# Designing a minibinder against a Rhizobiaceae RNA polymerase sigma factor

Target, an RNA polymerase sigma factor from Rhizobiaceae (possibly a single domain): MPAIISEARQPSSRVEEQVVDLIPALRAFARTFTSSSFEADDLVQETLLRALRSIDQFAPGTSLKSWLFTIMRNVFRTQYKLRKRESPGAMDSAELSIPAAPAQEWSVLNGELRHALELLTPEHREVLVLVAGFGMSYKEAADICDCAIGTIKSRLNRAREELVTQMHGNPLN

Starting minibinder: MSDDFEILYEEFEEIFDELSREFGENNEEIREMIREGRRRYRRMRDRGASPESIMVFVIYFNIKVDVKHAQQ

A model of the two together, with the target as the first chain:
Amino acid sequence: MPAIISEARQPSSRVEEQVVDLIPALRAFARTFTSSSFEADDLVQETLLRALRSIDQFAPGTSLKSWLFTIMRNVFRTQYKLRKRESPGAMDSAELSIPAAPAQEWSVLNGELRHALELLTPEHREVLVLVAGFGMSYKEAADICDCAIGTIKSRLNRAREELVTQMHGNPLN
Amino acid sequence: MSDDFEILYEEFEEIFDELSREFGENNEEIREMIREGRRRYRRMRDRGASPESIMVFVIYFNIKVDVKHAQQ
Repeated sequence: MPAIISEARQPSSRVEEQVVDLIPALRAFARTFTSSSFEADDLVQETLLRALRSIDQFAPGTSLKSWLFTIMRNVFRTQYKLRKRESPGAMDSAELSIPAAPAQEWSVLNGELRHALELLTPEHREVLVLVAGFGMSYKEAADICDCAIGTIKSRLNRAREELVTQMHGNPLN
Repeated sequence: MSDDFEILYEEFEEIFDELSREFGENNEEIREMIREGRRRYRRMRDRGASPESIMVFVIYFNIKVDVKHAQQ
């Protein structure tokens, strides 16, 4: 019975590798919560640590991205709000963007679009980013935000209206 | 450095594909609008726009398609 050693392994995607592949999406979602690239990177790092420690709780066959975004939102609510309350003006956003030289036709429009997003309430911005930016269903967004689907629909409608108002009624033409 | 964002860029492409399926099937004006938006996204990406700037554009474009569809 000593020949139990078998080479019957197949390489397969592990959930941990899939988590790493989603880091850019996590970084993009983190910018919903903070304008500082350092704070966004900290949030991504903490999200990854918690995700990997809790990987056994991820239900295979469900959306890994939604699960990770839920973790990130919960990390933000626990840790970032505490820092903001203690030191609301201490963080400098001067390193927020290291600009590549984008086409000029988009630099002005992007500035207006970004400003309009920052004027939304966090709840409206969050839903807009999840649904319009990441293509999430209303149910996925509701699960991530821990609210009713109807709340997602009303927040999304209000976010769209506010964005159009901030852009003077014609930002996308 | 540019490879760091490949998954995110694939997700942006999927958003344009979904917009086409959902809103463009029987509407040539919206289908052309989506093609124009995708071209703009790709120019931003290829010219090195930050992923944040591209996400902002994708969000606004998604809304633009929604509004245009609702007007019809």

Every structure and outcome here is a computational prediction, and no binding was measured.

## Helix 3 and the loop before it

The first mutant pairs Ala49→Val with Lys64→Arg and is predicted to be advantageous. The starting design cannot be placed reliably on the target, so there are no earlier contacts to compare. Val49, in a binder loop, finds no consistent partner, while Arg64 on helix 3 only grazes target Leu172 and Asn173. These contacts do not explain the gain, but the mutant becomes the current lead.

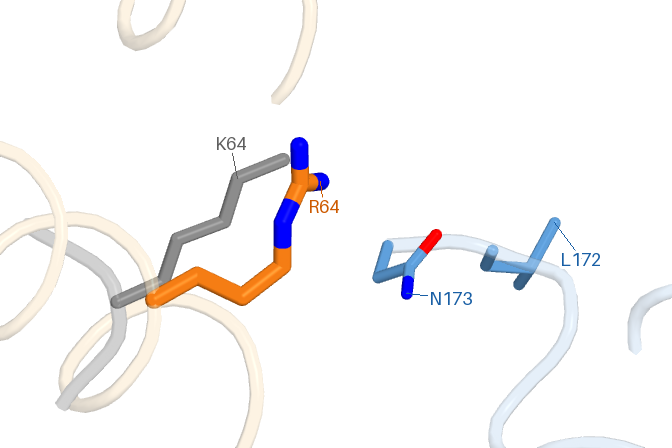
Lys64→Arg beside target Leu172 and Asn173, with the old side chain gray, the new one orange and target residues blue. Throughout, dashed lines are the polar contacts of just the one model drawn; the text follows the consensus of the predictions, so the two can differ.

## Around the target's Pro24 and Arg31

Phe5→Glu, on binder helix 1, is predicted to be damaging and is dropped. The phenylalanine ring rests on target Pro24, and with glutamate the binder's placement becomes uncertain. This lead may depend on that nonpolar contact.

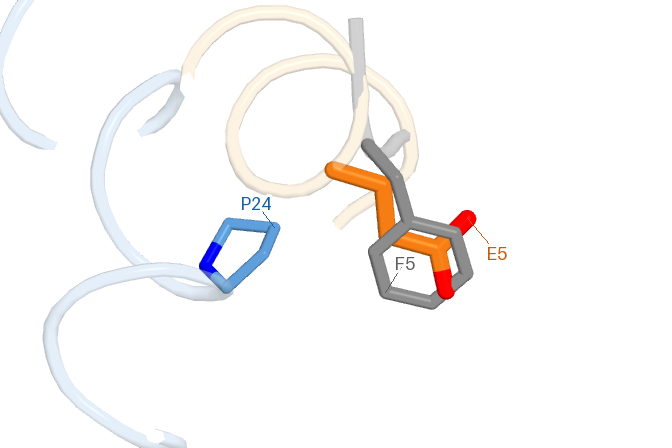
Phe5→Glu near target Pro24, with the mutant overlaid on the earlier design's pose.

On helix 3, Glu52→Asp is predicted to be tolerated, and the lead stays unchanged. Glutamate forms salt bridges with target Arg27 and Arg31. The shorter aspartate keeps Arg31, exchanges Arg27 for Arg114 and lies against target Ala28. With several arginines in reach, either acid can apparently find a partner.

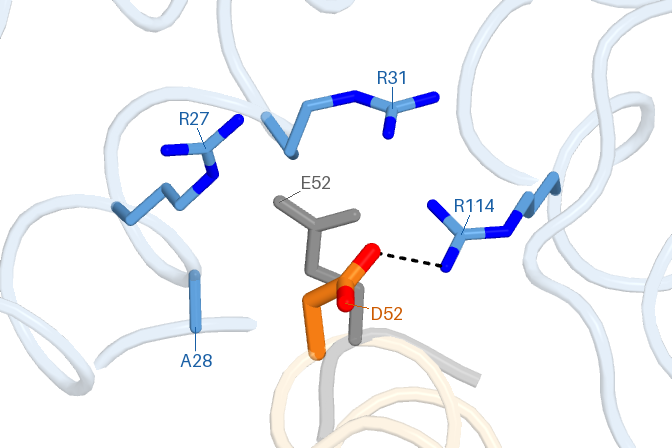
Glu52→Asp with target Arg27, Ala28, Arg31 and Arg114.

Asp4→Ala, on helix 1, is predicted to be advantageous and joins the lead. Aspartate only brushes target Pro24, whereas alanine sits against it, and binder Glu52 gains contact with target Ala28. A methyl group probably suits the nonpolar proline ring better than a carboxylate does.

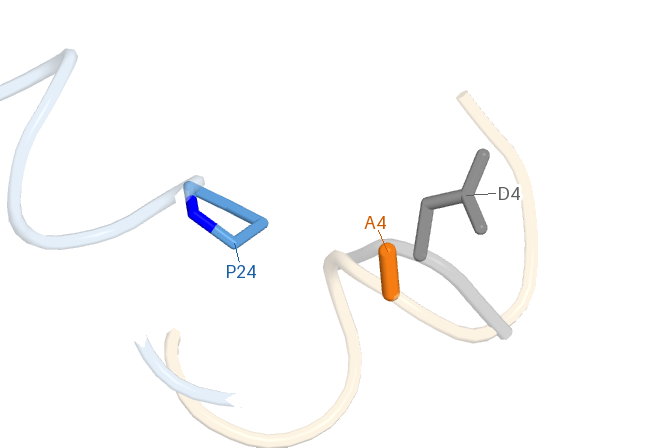
Asp4→Ala beside target Pro24.

## The target's Leu163, Lys65 and Arg160

For Ile63→Val on helix 3, the prediction is advantageous, and valine is carried forward. Isoleucine contacts target Leu128 and Leu163; valine meets Arg160 and Leu163. Although binder Leu8 loses target Phe134, the smaller hydrophobic side chain may let helix 3 settle more comfortably.

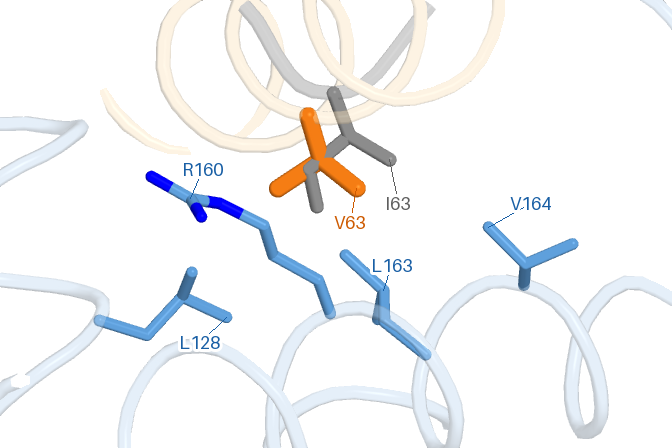
Ile63→Val among target Leu128, Arg160, Leu163 and Val164.

Glu11→Lys, on helix 1, is predicted to be severely damaging, so glutamate stays. Its salt bridge to target Lys65 disappears, the new lysine lies against target Phe134 instead, and binder Ile59 loses target Leu117. The likeliest cause is the charge reversal, which replaces attraction to Lys65 with potential repulsion.

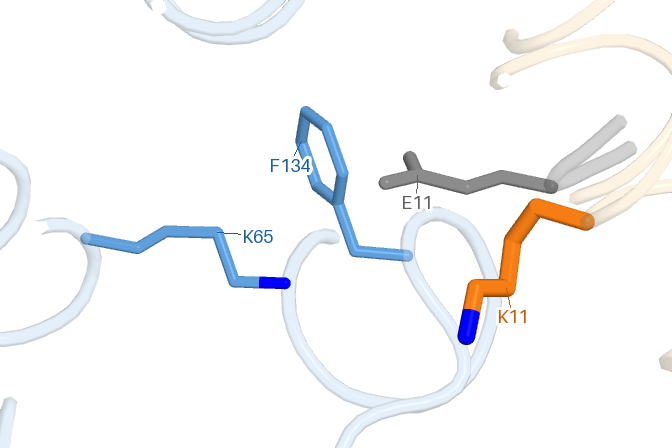
Glu11→Lys with target Lys65 and Phe134.

Together, Arg40→Thr and Asp66→His are predicted to be advantageous, and both enter the lead. On helix 2, arginine's glancing contacts with target Leu109 and Leu172 give way to a threonine with no regular partner. On helix 3, histidine replaces aspartate's salt bridge to target Arg160 with a hydrogen bond, while still lying against it. Binder Val49 now reaches target Pro102, and binder Ser53 hydrogen-bonds to target Arg114.

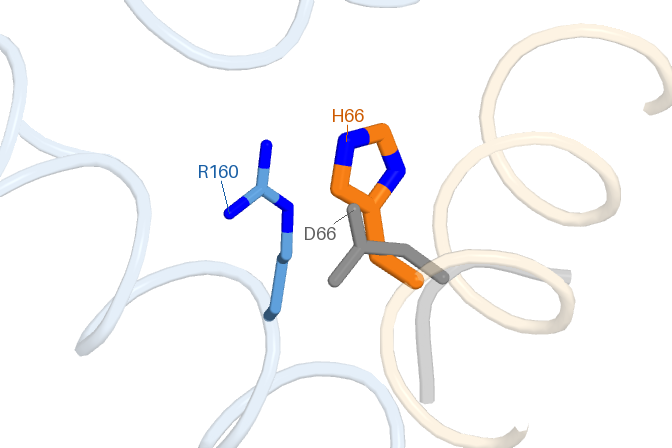
Asp66→His beside target Arg160.

The reversal Thr40→Arg is predicted to be tolerated, and the lead keeps threonine. Arginine again skims target Leu172, and the new contacts of binder Val49 and Ser53 vanish at no apparent cost. This suggests that His66 supplied the previous gain, so a salt bridge need not be the best way to engage an arginine.

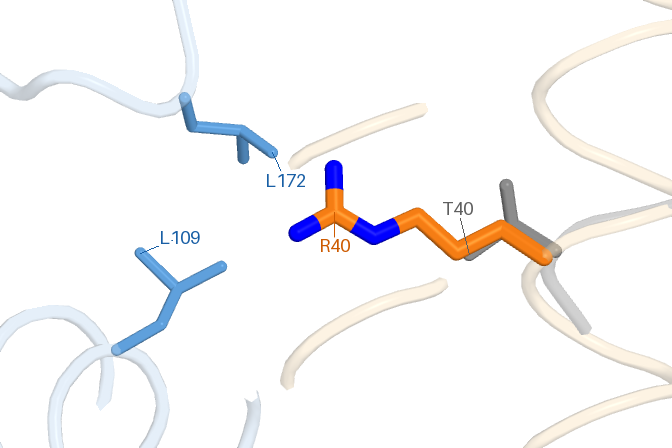
Thr40→Arg near target Leu109 and Leu172.

## The patch around the target's Leu128 and Ala132

Ile59→Ala, on helix 3, is predicted to be highly damaging and is discarded. Isoleucine nestles against target Leu128, Val129, Ala132 and Gly133, whereas the alanine mutant cannot be positioned with any certainty. A lone methyl group is probably too small to cover this hydrophobic patch.

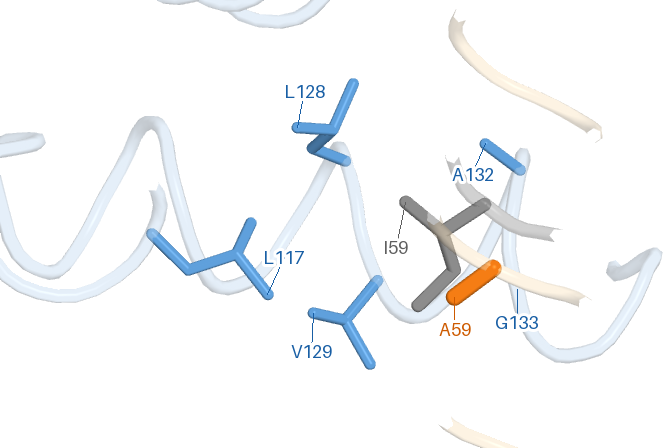
Ile59→Ala with target Leu117, Leu128, Val129, Ala132 and Gly133.

Combining Phe5→Glu, Phe57→Tyr and Ile59→Val is predicted to be advantageous, giving a new lead. Val59 retains target Leu128 and Ala132, so a smaller branched side chain seems sufficient. Also on helix 3, Tyr57 leans on target Leu172, where phenylalanine only brushed Leu113. Binder Ala4 gains target Asp21 and binder Arg47 gains target Trp106, while binder Val49 leaves target Pro102.

No single mutation can take the credit. Glu5, damaging alone in an earlier lead, now maintains contact with target Pro24, so its effect may depend on the rest of the binder.

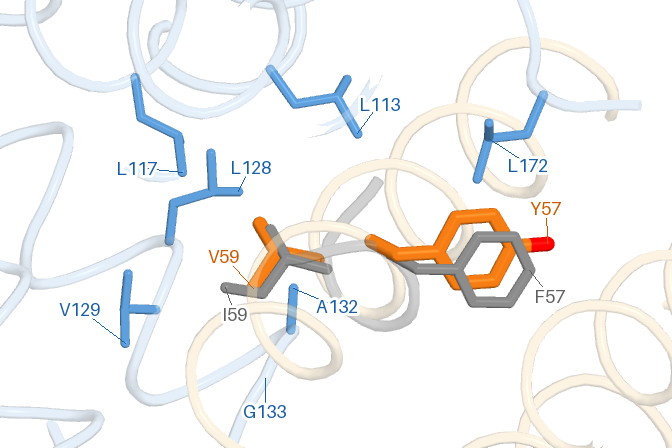
Ile59→Val and Phe57→Tyr with target Leu113, Leu117, Leu128, Val129, Ala132, Gly133 and Leu172.

## The end of helix 1 and the target's Val164

Ala4→Gly with Val67→Asp is predicted to be tolerated, and neither is kept. Glycine loosens alanine's contacts with target Asp21 and Pro24, while Asp67 on helix 3 meets target Val164 as valine did. Binder Asp3 approaches the similarly charged target Asp21, and binder Met55 gains target Val129. Small gains and losses may cancel.

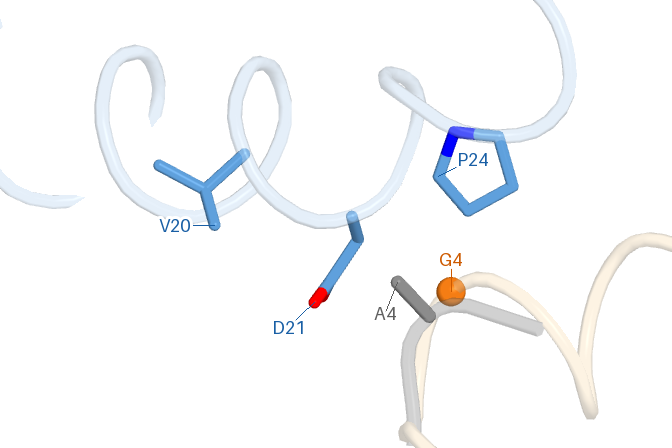
Ala4→Gly near target Val20, Asp21 and Pro24.

The pair Arg47→Met and Val63→Trp is predicted to be strongly damaging, leaving the lead as it is. On helix 2, methionine gives up arginine's contact with target Trp106 and only skims target Ala101 and Ala103, though binder Thr40 picks up Trp106. Trp63 leaves target Leu128, adds Val164 and Met167, and hydrogen-bonds to the Arg160 backbone. Crowding by tryptophan or the loss of Arg47 could be responsible; extra contacts do not guarantee a better design.

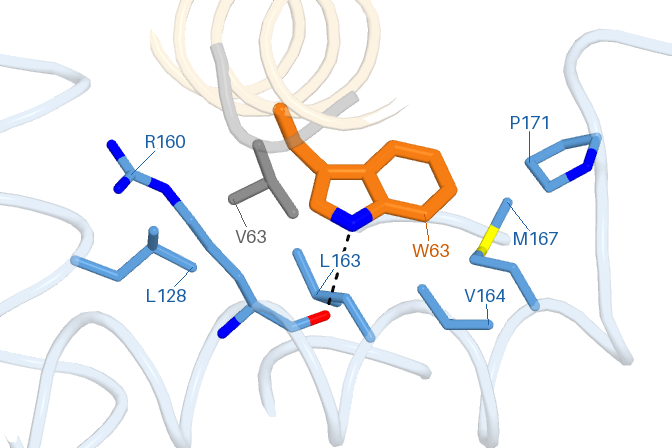
Val63→Trp among target Leu128, Arg160, Leu163, Val164, Met167 and Pro171.

## Along helix 1 and beside the target's arginines

Ile15→Val, on helix 1, is predicted to be tolerated but is not adopted. Isoleucine lies across target Gly133, Phe134 and Gly135, which the shorter valine touches only lightly, and binder Val67 loses target Val164. Snug contact here seems dispensable.

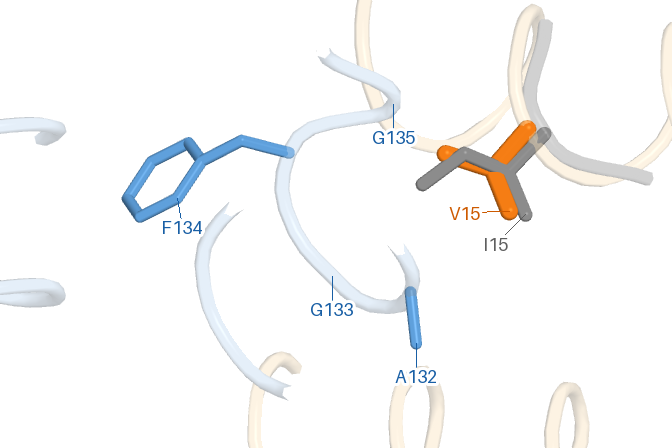
Ile15→Val beside target Ala132, Gly133, Phe134 and Gly135.

With Ile7→Pro and Glu52→Arg, the predicted effect is very damaging, and both are rejected. In the lead, Ile7 contacts target Asp21, while Glu52 lies against target Arg27, Ala28 and Arg31 and has a backbone hydrogen bond with Arg114. The mutant has no dependable placement. Proline may disrupt helix 1, and Arg52 brings positive charge among arginines; either could explain the result.

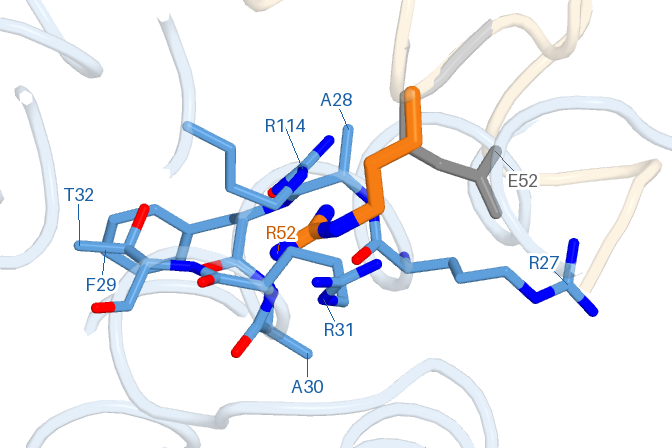
Glu52→Arg, overlaid on the earlier design's pose, with target Arg27, Ala28, Phe29, Ala30, Arg31, Thr32 and Arg114.

Leu8→Gly, on helix 1, is predicted to be severely damaging and is not retained. Leucine covers target Pro24, Ala25 and Phe134, whereas glycine holds no lasting contact. Binder Ile7 shifts from target Asp21 to Pro24, binder Glu5 loses Pro24, and binder Asn62 loses its hydrogen bond to the target Ala132 backbone. Glycine probably both removes a hydrophobic anchor and loosens the helix.

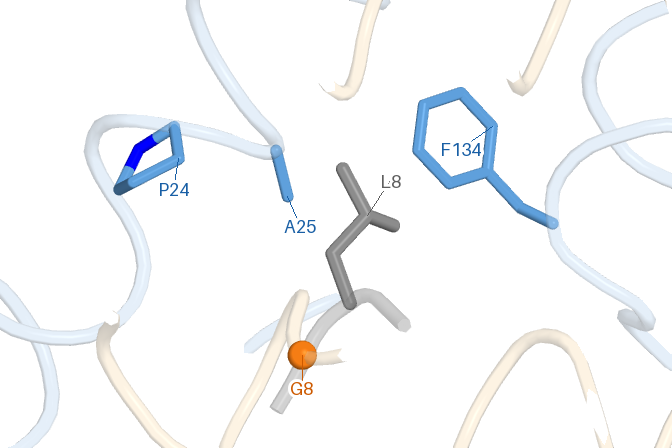
Leu8→Gly with target Pro24, Ala25 and Phe134.

## What the target wants from a binder

The best design is the lead formed by adding Phe5→Glu, Phe57→Tyr and Ile59→Val. It also carries Asp4→Ala, Arg40→Thr, Ala49→Val, Ile63→Val, Lys64→Arg and Asp66→His. It is predicted to be far better than the start, with a confidently modelled interface.

Final sequence: MSDAEEILYEEFEEIFDELSREFGENNEEIREMIREGRRTYRRMRDRGVSPESIMVYVVYFNVRVHVKHAQQ

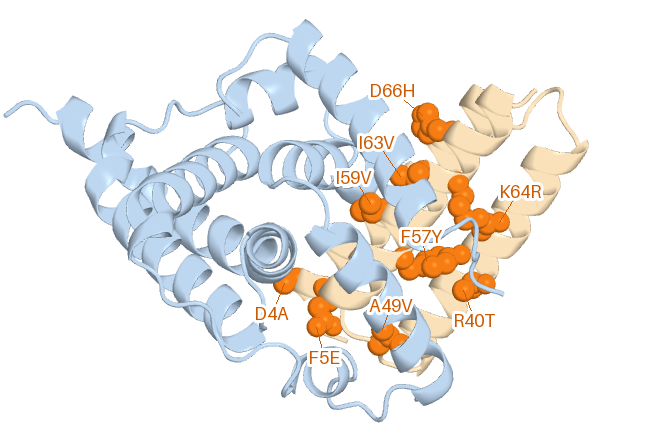
The final complex, with the target pale blue, the binder pale orange and side chains that differ from the start as orange spheres.

The predictions favor hydrophobic anchors of moderate size: binder Leu8 against target Pro24, Ala25 and Phe134, valine or isoleucine at 59 against target Leu128 and Ala132, and valine at 63 against target Leu163. Binder Met55, Val56 and Tyr60 extend this surface, and binder Arg43, Met44 and Arg47 gather on target Trp106, though none was tested alone.

Around these anchors, the predictions favor glutamate at binder position 11 for target Lys65, either acid at 52 for the target's arginine cluster, and probably histidine at 66 for target Arg160. Alanine beats aspartate at 4, while positions 15 and 40 appear forgiving.

They argue against lysine at 11, glycine at 8 and alanine at 59. Proline at 7, methionine at 47, arginine at 52 and tryptophan at 63 are also suspect, although each was seen only alongside another mutation.